Mutations in a minibinder against superoxide dismutase

The target is superoxide dismutase, with this sequence: MIDCCKITKKTKKCFRKSDKKIFSLPRRFTKKKCIEGSVKGFTMQSYCEPFKDCINQKGGNKFLKNTINAVCVLHYNNNNVTGTINFTQEKDKVKVSYNITGLKDGKHGFHVHEYGDLTDECNSACSHFNPDNTNHGGRNSKERHVGDLGNIISKKKLAKGYFYDKIISLDFFSKNCIIGRSIIIHDGEDDLGKGKGEKKEESLKTGNAGKRLACGVIGLKK

The starting design is an 85-residue minibinder: QAYSDEEFREALREYVREIEETLAQNGDPDPLARYLLRGLRLYLLVASPEQRPKARSIIRHAEEYLANPDRRRFRRIAEVLRRYA

This is the structural model for those sequences.
């Protein structure tokens, strides 16, 4: 049986390599339309399911003339973790700069969660921001949540650094816009979707990163 | 400064295309309406006096759709977007 990513117009059935699920063809949307077309969001997930593995992650950014800035001040924490994350929209990417103190040494999961609702501490922020309904990954993974920013590293209780990301956006009208959502820092290391055995199911949802240690709302910055 | 008037109009034109595609494909309108509403609420923070009433008008139509979803109300959002695009 042919891989769904390798079908022709004559193909009647295919399998999705990642999970061996079998699909009947034709579908409402063509493979080309699912991969390259304007079908997006939950409609794409429902009608394009056979081609999920063929889809390259698309960035959420377009070229804007003006820089957009955002900031997250960590507020809800266990009293030992404080700091800020700054976001600068550059043409096709976002610069993420962080300066955080109080984290135990090692790697900590670092994610955008769907809501900036902190009424029940970090729990009301809900799940990773995942508008494309994909599996969890690392920042550089082919498949990831939009909110999957990998790990930050603390040494001597300081996590300070920066990275660029092409998937998240500060563009108000981008599906991937993170303004008004939240940052959550986890107690443990994010396994980047690579968990095995008993950890595999949770790895594809949260990366087994553990407790929500600190969080803050991502606000528009002057 | 976050959005020029032309950047706003281009965003509206992109949403018109997305809505028309969703209608043609008989797809789920709700995600598109929610993303548009969210974007417009953020845009109100920086919108010029000229654009602000337009953004509020589109917000009202998106809210009406989400409160009582149907195909006519979804199509109406595209009609309003085209007026201002």

All structures and binding effects described here are computer predictions, and none has been measured.

The first mutant carries R38W, and its predicted grip on the target tightens. In the binder's second helix, R38 packs against the target's R181, putting like charges close together, and hydrogen-bonds to the backbone of I179. W38 keeps both the packing and the bond, and spreads onto the target's Y115 and G180. The gain plausibly comes from replacing a repulsive charge with a broad, neutral ring. Elsewhere, the binder's Y3 picks up the target's L64 and a bond to the F172 backbone, and its E7 reaches the target's F63. This mutant becomes the baseline, the best design so far and the one the next mutation is made on.

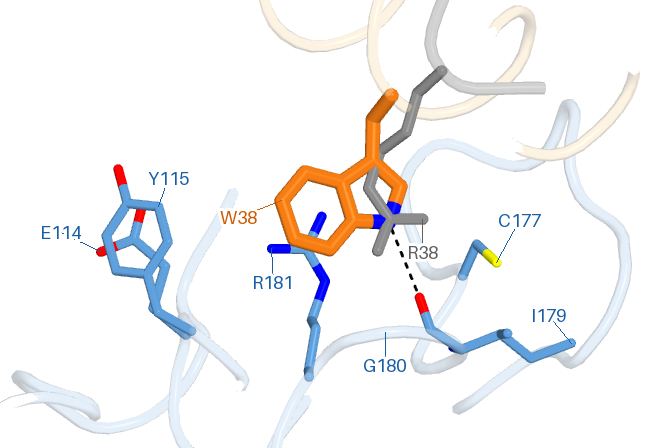
R38W beside the target's Y115, I179, G180 and R181, with the old side chain in gray, the new one in orange and target residues in blue. Throughout, dashed lines are the polar contacts of just the one model drawn; the description keeps to bonds found in a majority of the models.

With A11M, in the first helix, modelled binding worsens. The small A11 touches both F63 and F173 of the target, whereas methionine touches only F173. The pose shifts, and the binder's E10 and V46 come away from the target's F63 and F172, respectively. The long side chain may be hard to fit without displacing the binder, and it is not kept.

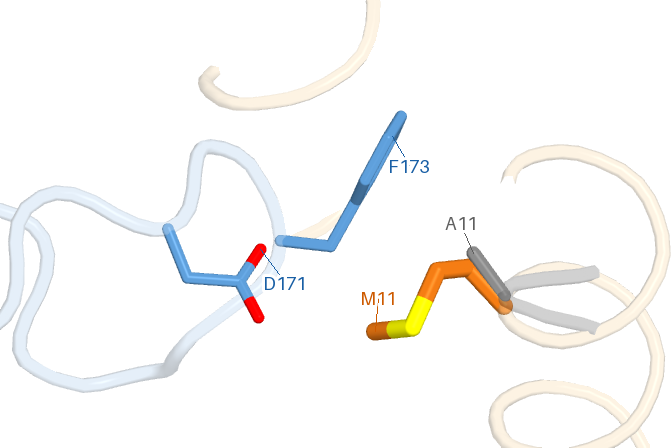
A11M near the target's D171 and F173, with the old binder laid onto the new pose.

A11I, at the same position, is likely neutral for binding relative to the baseline. Isoleucine also packs only on the target's F173, and the binder's E7 loses its packing on L64 and its bond to the K65 backbone. The shorter, branched side chain seems easier to accommodate than methionine but brings no net benefit here, so the baseline keeps A11.

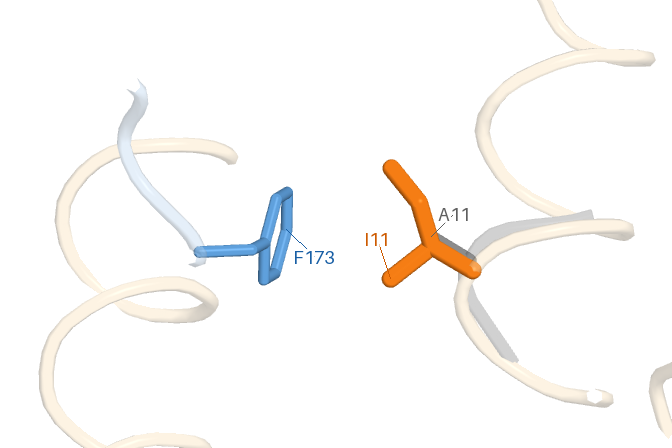
A11I beside the target's F173, with the old binder laid onto the new pose.

With E18A, T22G, P31A and L32K together, the predicted grip loosens sharply, and no reliable bound pose emerges. None of these binder positions is in steady contact with the target in the baseline, so lost contacts do not explain the result. A glycine within the first helix or a lysine replacing a leucine in the second could unsettle the binder's own fold, but the causes cannot be separated. The set is dropped.

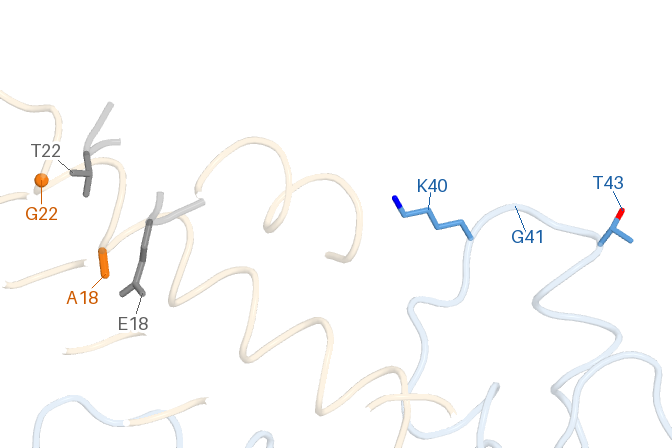
E18A and T22G, shown with the target's K40, G41 and T43.

For Y3M, Q25T, L32Y and G39W, computed binding is much worse, again without a trustworthy pose. Y3, in the binder's N-terminal loop, packs on the target's L64, F172 and F173 and hydrogen-bonds to D171 and the F172 backbone. Methionine has neither its ring nor its hydroxyl. G39, in the second helix, just grazes the target's F172 and F173, where tryptophan may find no room. Q25 and L32 have no steady target contacts. Positions 3 and 39 are the natural suspects, though neither is isolated, and the baseline stands.

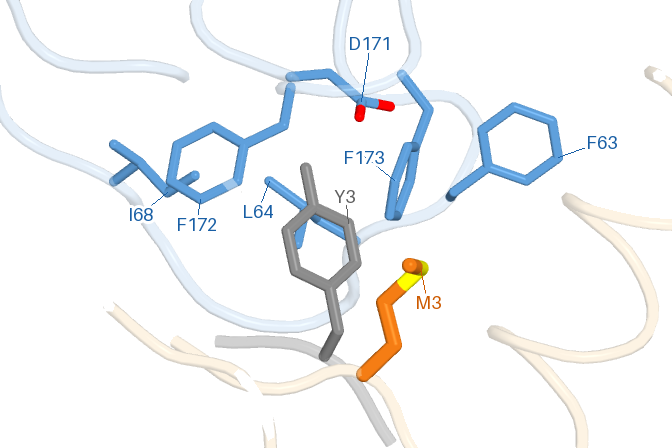
Y3M among the target's F63, L64, I68, D171, F172 and F173, with the mutant laid onto the earlier design's pose.

Y35R, in the second helix, is likely beneficial for binding. Tyrosine packs on the target's K175 alone, while arginine lies against both S174 and K175. The pose shifts, and the binder's E7 and E10 lose touch with the target's F63. Charge attraction is an unlikely explanation next to a lysine, so the benefit may come from a long side chain covering more of this target loop. Y35R joins R38W in the baseline.

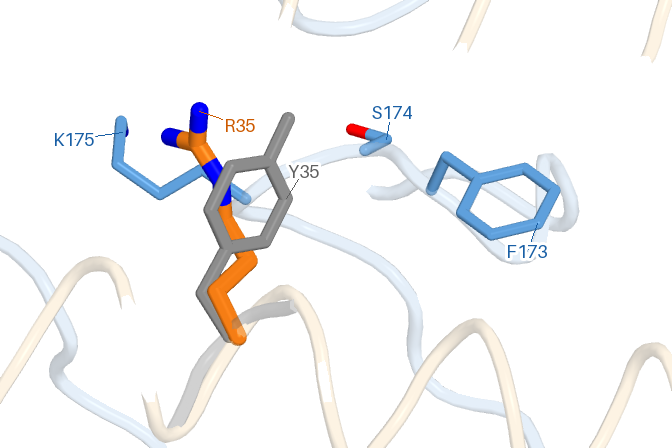
Y35R beside the target's F173, S174 and K175, with the old binder laid onto the new pose.

The predicted grip of the mutant combining Q1N, E7A, A11I and Y15F tightens. N1 retains the backbone hydrogen bond that Q1 makes to the target's N66. A7 gives up the glutamate's bond to the K65 backbone and only brushes F63. I11 packs on both F63 and F173, where alanine in the current baseline reaches only F173. F15 stays on F173 but, lacking the hydroxyl, no longer bonds to its backbone. As the pose shifts, the binder's A2 gains a backbone-to-backbone bond with the target's K65 and packs on I68, its Y3 reaches F63, and its F8 leaves F173.

A more hydrophobic helix face seems to suit these target phenylalanines, and the N-terminal loop makes fuller contact. No single mutation can take the credit, particularly as A11I alone is neutral on the earlier baseline. All four are carried forward.

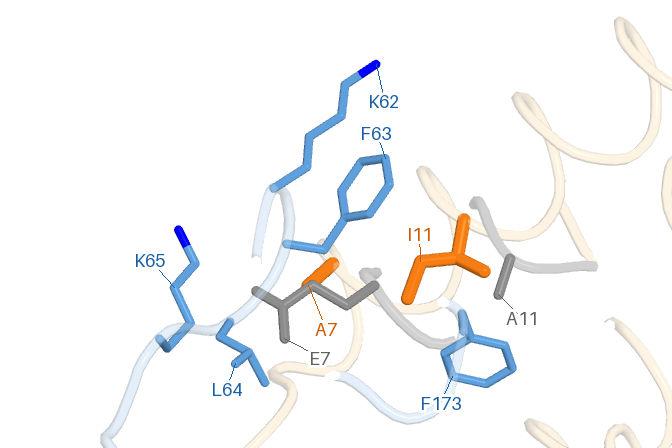
A11I and E7A, shown with the target's K62, F63, L64, K65 and F173.

Taking A2V, R35H, L40S and Y43W together, modelled binding worsens. V2 keeps the alanine's contacts and adds the target's F172. R35 bonds to the target's F173 backbone in the present baseline, and H35 preserves this while adding packing on F173 and a bond to the K175 backbone. W43 packs on F173 as tyrosine does, and the binder's A7 and F8 settle onto the target's F63 and F173, respectively. The evident loss is at position 40 in the second helix, where leucine packs on F173 and serine hardly reaches it. That may outweigh the additions, though this mutant cannot prove it. None of the four is retained.

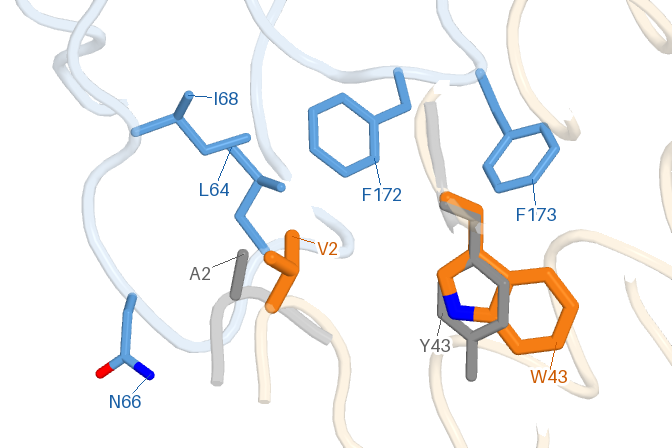
A2V and Y43W, shown with the target's L64, N66, I68, F172 and F173.

F15R is likely detrimental to binding. Phenylalanine in the first helix packs on the target's F173. Arginine trades that packing for a hydrogen bond to the F173 backbone, and the binder's R35 loses its own bond to that backbone. Covering the target's ring appears to be worth more than the new polar contact, so F15 stays.

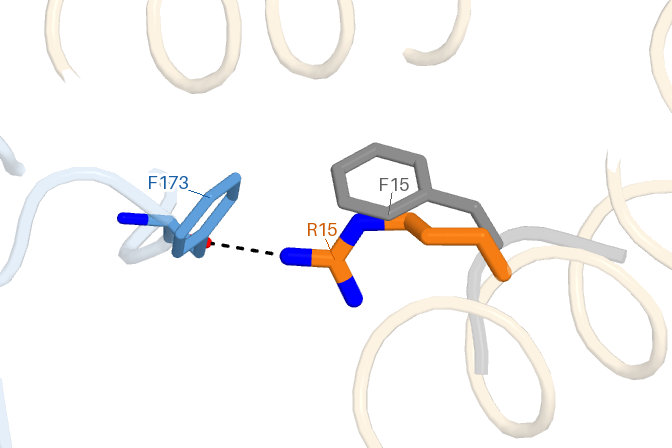
F15R beside the target's F173.

With I11E, F15Y, G39A and L40Q, the computed grip loosens greatly. E11 still touches the target's F173 but loses F63, Y15 packs on F173 as before, A39 now presses on it, and Q40 makes only glancing contact. The pose shifts, costing the binder's E10 its packing on F63 and R35 its bond to the F173 backbone. Putting charged and polar groups around a hydrophobic ring is a plausible cause, as is crowding at position 39. The baseline is unchanged.

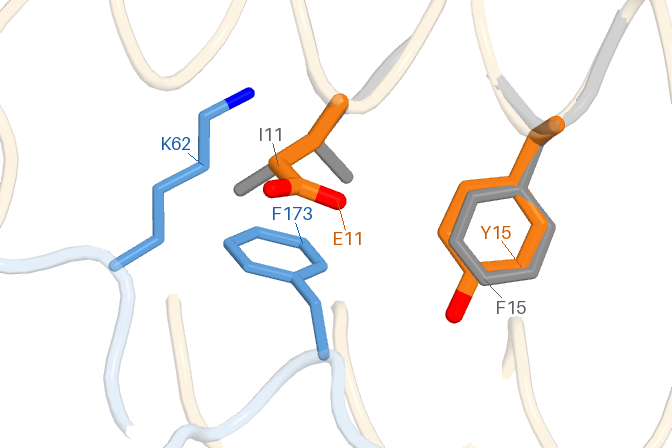
I11E and F15Y near the target's K62 and F173, with the old binder laid onto the new pose.

For L42F, in the second helix, predicted binding worsens. Leucine packs on the target's F172 and I179, and phenylalanine keeps both while also reaching G180. The contacts alone do not account for the decline, though a rigid ring may fit this spot less comfortably. The mutation is set aside.

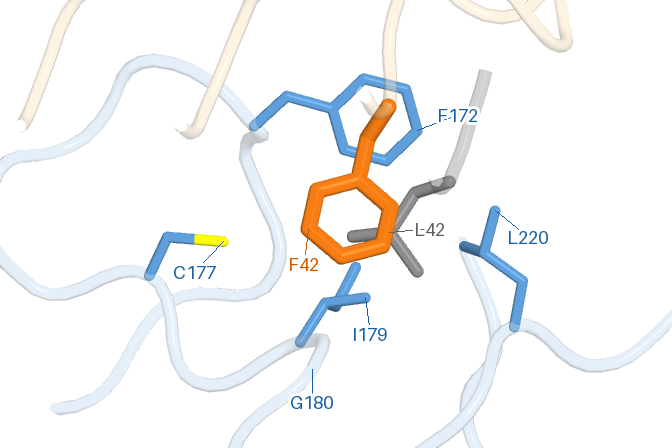
L42F among the target's F172, C177, I179, G180 and L220.

L42Y is likely to be strongly detrimental to binding. Tyrosine also packs on the target's F172 and I179 and adds a hydrogen bond to the G180 backbone, but the pose shifts. Both aromatic replacements add a contact and fare worse, the larger one more so, which suggests that space here is limited. L42 remains.

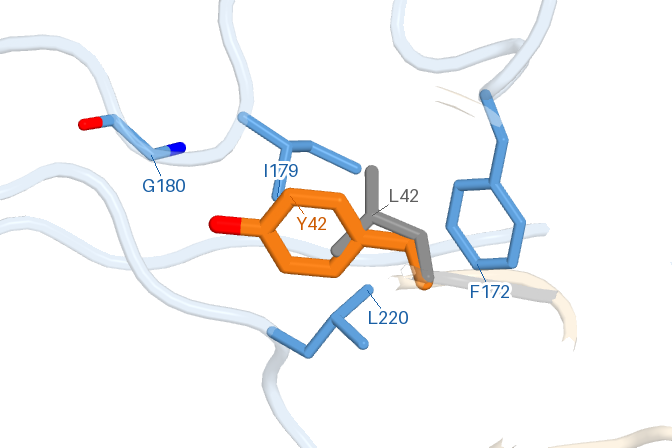
L42Y among the target's F172, I179, G180 and L220, with the old binder laid onto the new pose.

The modelled grip of the mutant with E14D, R35I, W38A and L45Q is far looser. D14 keeps the salt bridge to the target's K62 and adds packing on F63, and Q45 touches the target's L220 as leucine does. I35 packs on F173 and K175 but gives up S174 and the bond to the F173 backbone. A38 loses all the tryptophan's contacts, with Y115, I179, G180 and R181. The pose shifts, bringing the binder's R17 near the like-charged K62. Removing the tryptophan is the most conspicuous loss, consistent with the R38W result, but it is not tested alone. The set is discarded.

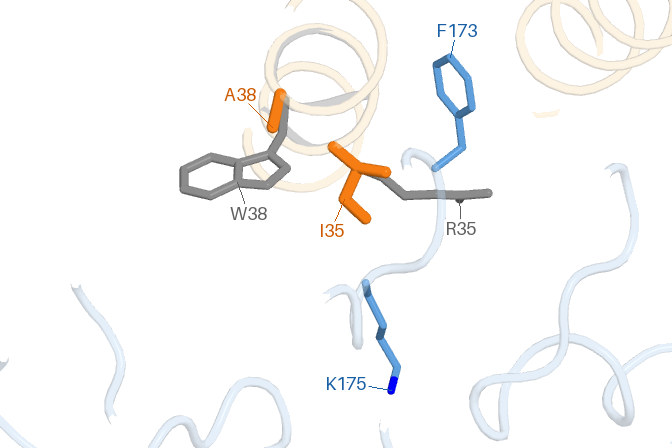
R35I and W38A, shown with the target's F173 and K175, with the old binder laid onto the new pose.

With L40N alone, computed binding worsens. Like serine and glutamine before it, asparagine scarcely touches the target's F173. The binder's A2 also loses its backbone bond to K65, and its Y3 leaves F63. New packing of binder Y3, F8 and W38 on target I68, F173 and C177, respectively, does not compensate. This single mutation supports the inference that position 40 needs a hydrophobic side chain able to reach F173, and the leucine is kept.

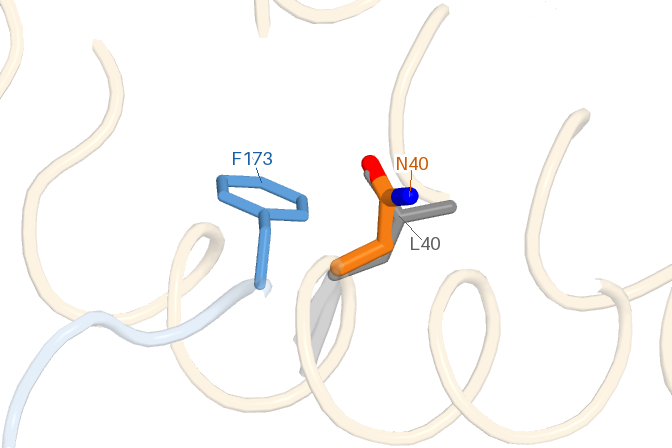
L40N beside the target's F173.

N1R is likely neutral for binding. The binder's first residue bonds to the target's N66 through its own backbone, and arginine does so just as asparagine and glutamine do. The side chain therefore seems to matter little, and the baseline keeps N1.

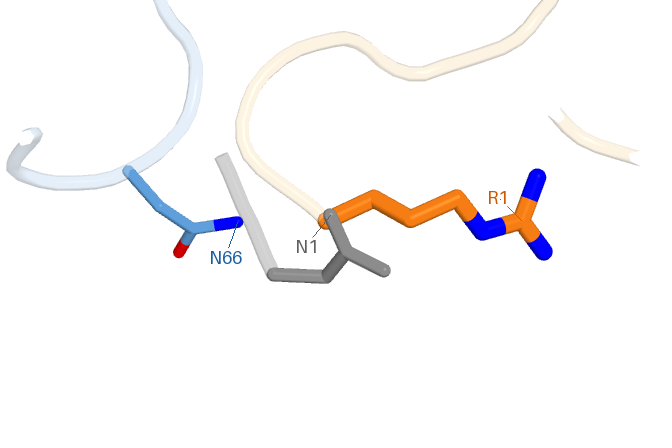
N1R beside the target's N66.

The predicted grip of the R35W mutant neither tightens nor loosens. Although the pose shifts, tryptophan preserves the bond to the target's F173 backbone and the packing on S174 and K175, and adds packing on F173. A positive charge is apparently unnecessary here, since a neutral side chain with similar reach and a hydrogen-bond donor does about as well. R35 stays in place.

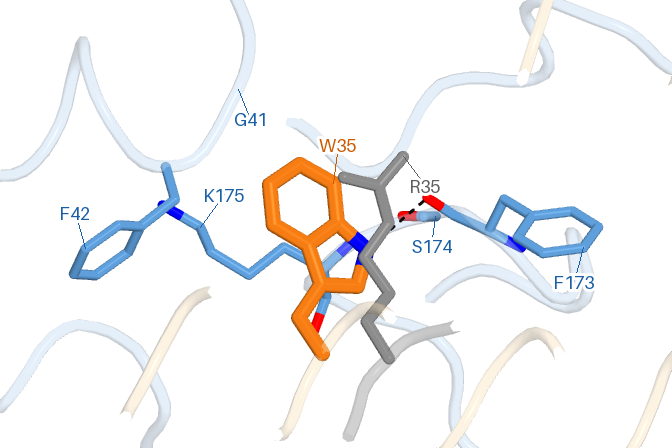
R35W among the target's G41, F42, F173, S174 and K175, with the old binder laid onto the new pose.

For G39L, modelled binding is much worse, and the complex has no dependable pose. Glycine lies at the very edge of contact with the target's F172 and F173, and its lack of a side chain probably lets the second helix approach them closely. This isolated result agrees with the poor showing of the mutants containing G39W and G39A. The glycine is retained.

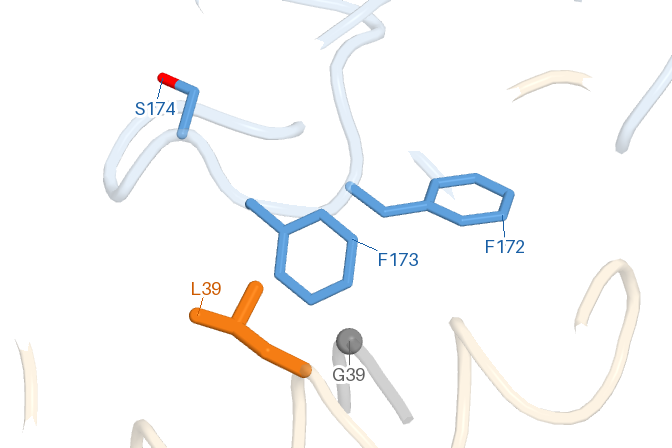
G39L beside the target's F172, F173 and S174.

The combination of S4G, E14L, Y43D and L45N is likely very detrimental to binding, and yields no convincing pose. In the baseline, S4 only skims the target's K65, E14 forms the salt bridge with K62, Y43 packs on F173 and L45 packs on L220. The mutations remove the charge partner of K62 and put charged or polar groups where hydrophobic packing occurs. Any of these could contribute, and none is carried forward.

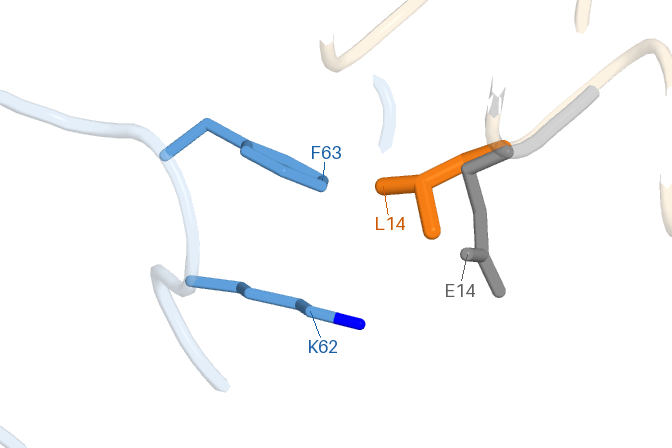
E14L near the target's K62 and F63, with the mutant laid onto the earlier design's pose.

The best design overall carries Q1N, E7A, A11I, Y15F, Y35R and R38W. It is predicted to bind far better than the starting design, and its interface is modelled with confidence. Its sequence is: NAYSDEAFREILREFVREIEETLAQNGDPDPLARRLLWGLRLYLLVASPEQRPKARSIIRHAEEYLANPDRRRFRRIAEVLRRYA

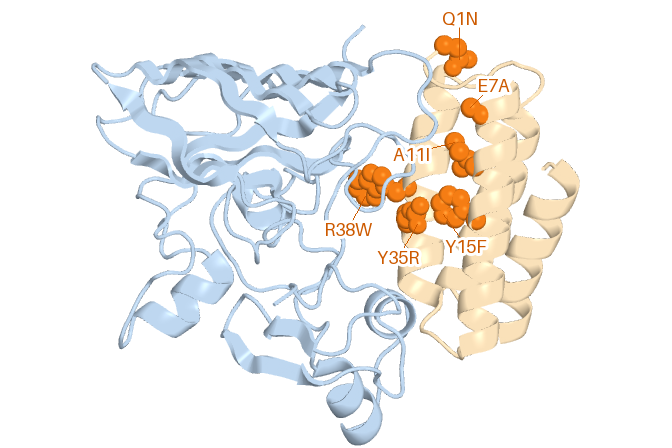
The whole final complex, with the target in pale blue, the binder in pale orange and the side chains that differ from the start as orange spheres.

The predictions favor a binder that surrounds the target's F172 and F173 with closely fitting hydrophobic side chains. The binder's Y3, I11, F15, L40 and Y43 cover F173, while Y3, L42 and V46 cover F172. Single mutations support an aromatic ring over arginine at position 15, leucine over a polar residue at 40, leucine over an aromatic at 42, and glycine at 39. Around this core, they favor tryptophan at 38 against the target's Y115, G180 and R181, and arginine or tryptophan at 35 along S174 and K175.

The N-terminal backbone bonds to the target's K65 and N66, and the side chain at position 1 appears free to vary. The binder's Y3, E14 with its salt bridge to K62, and L45 against L220 are sensible to preserve, although they are only ever changed alongside other residues. The predictions argue against a positive charge facing the target's R181, bulk at position 39, methionine at 11, and polar replacements for the hydrophobic residues around F173. They also caution against judging a mutation by the contacts it adds, since extra packing or a new hydrogen bond often accompanies weaker predicted binding on this target.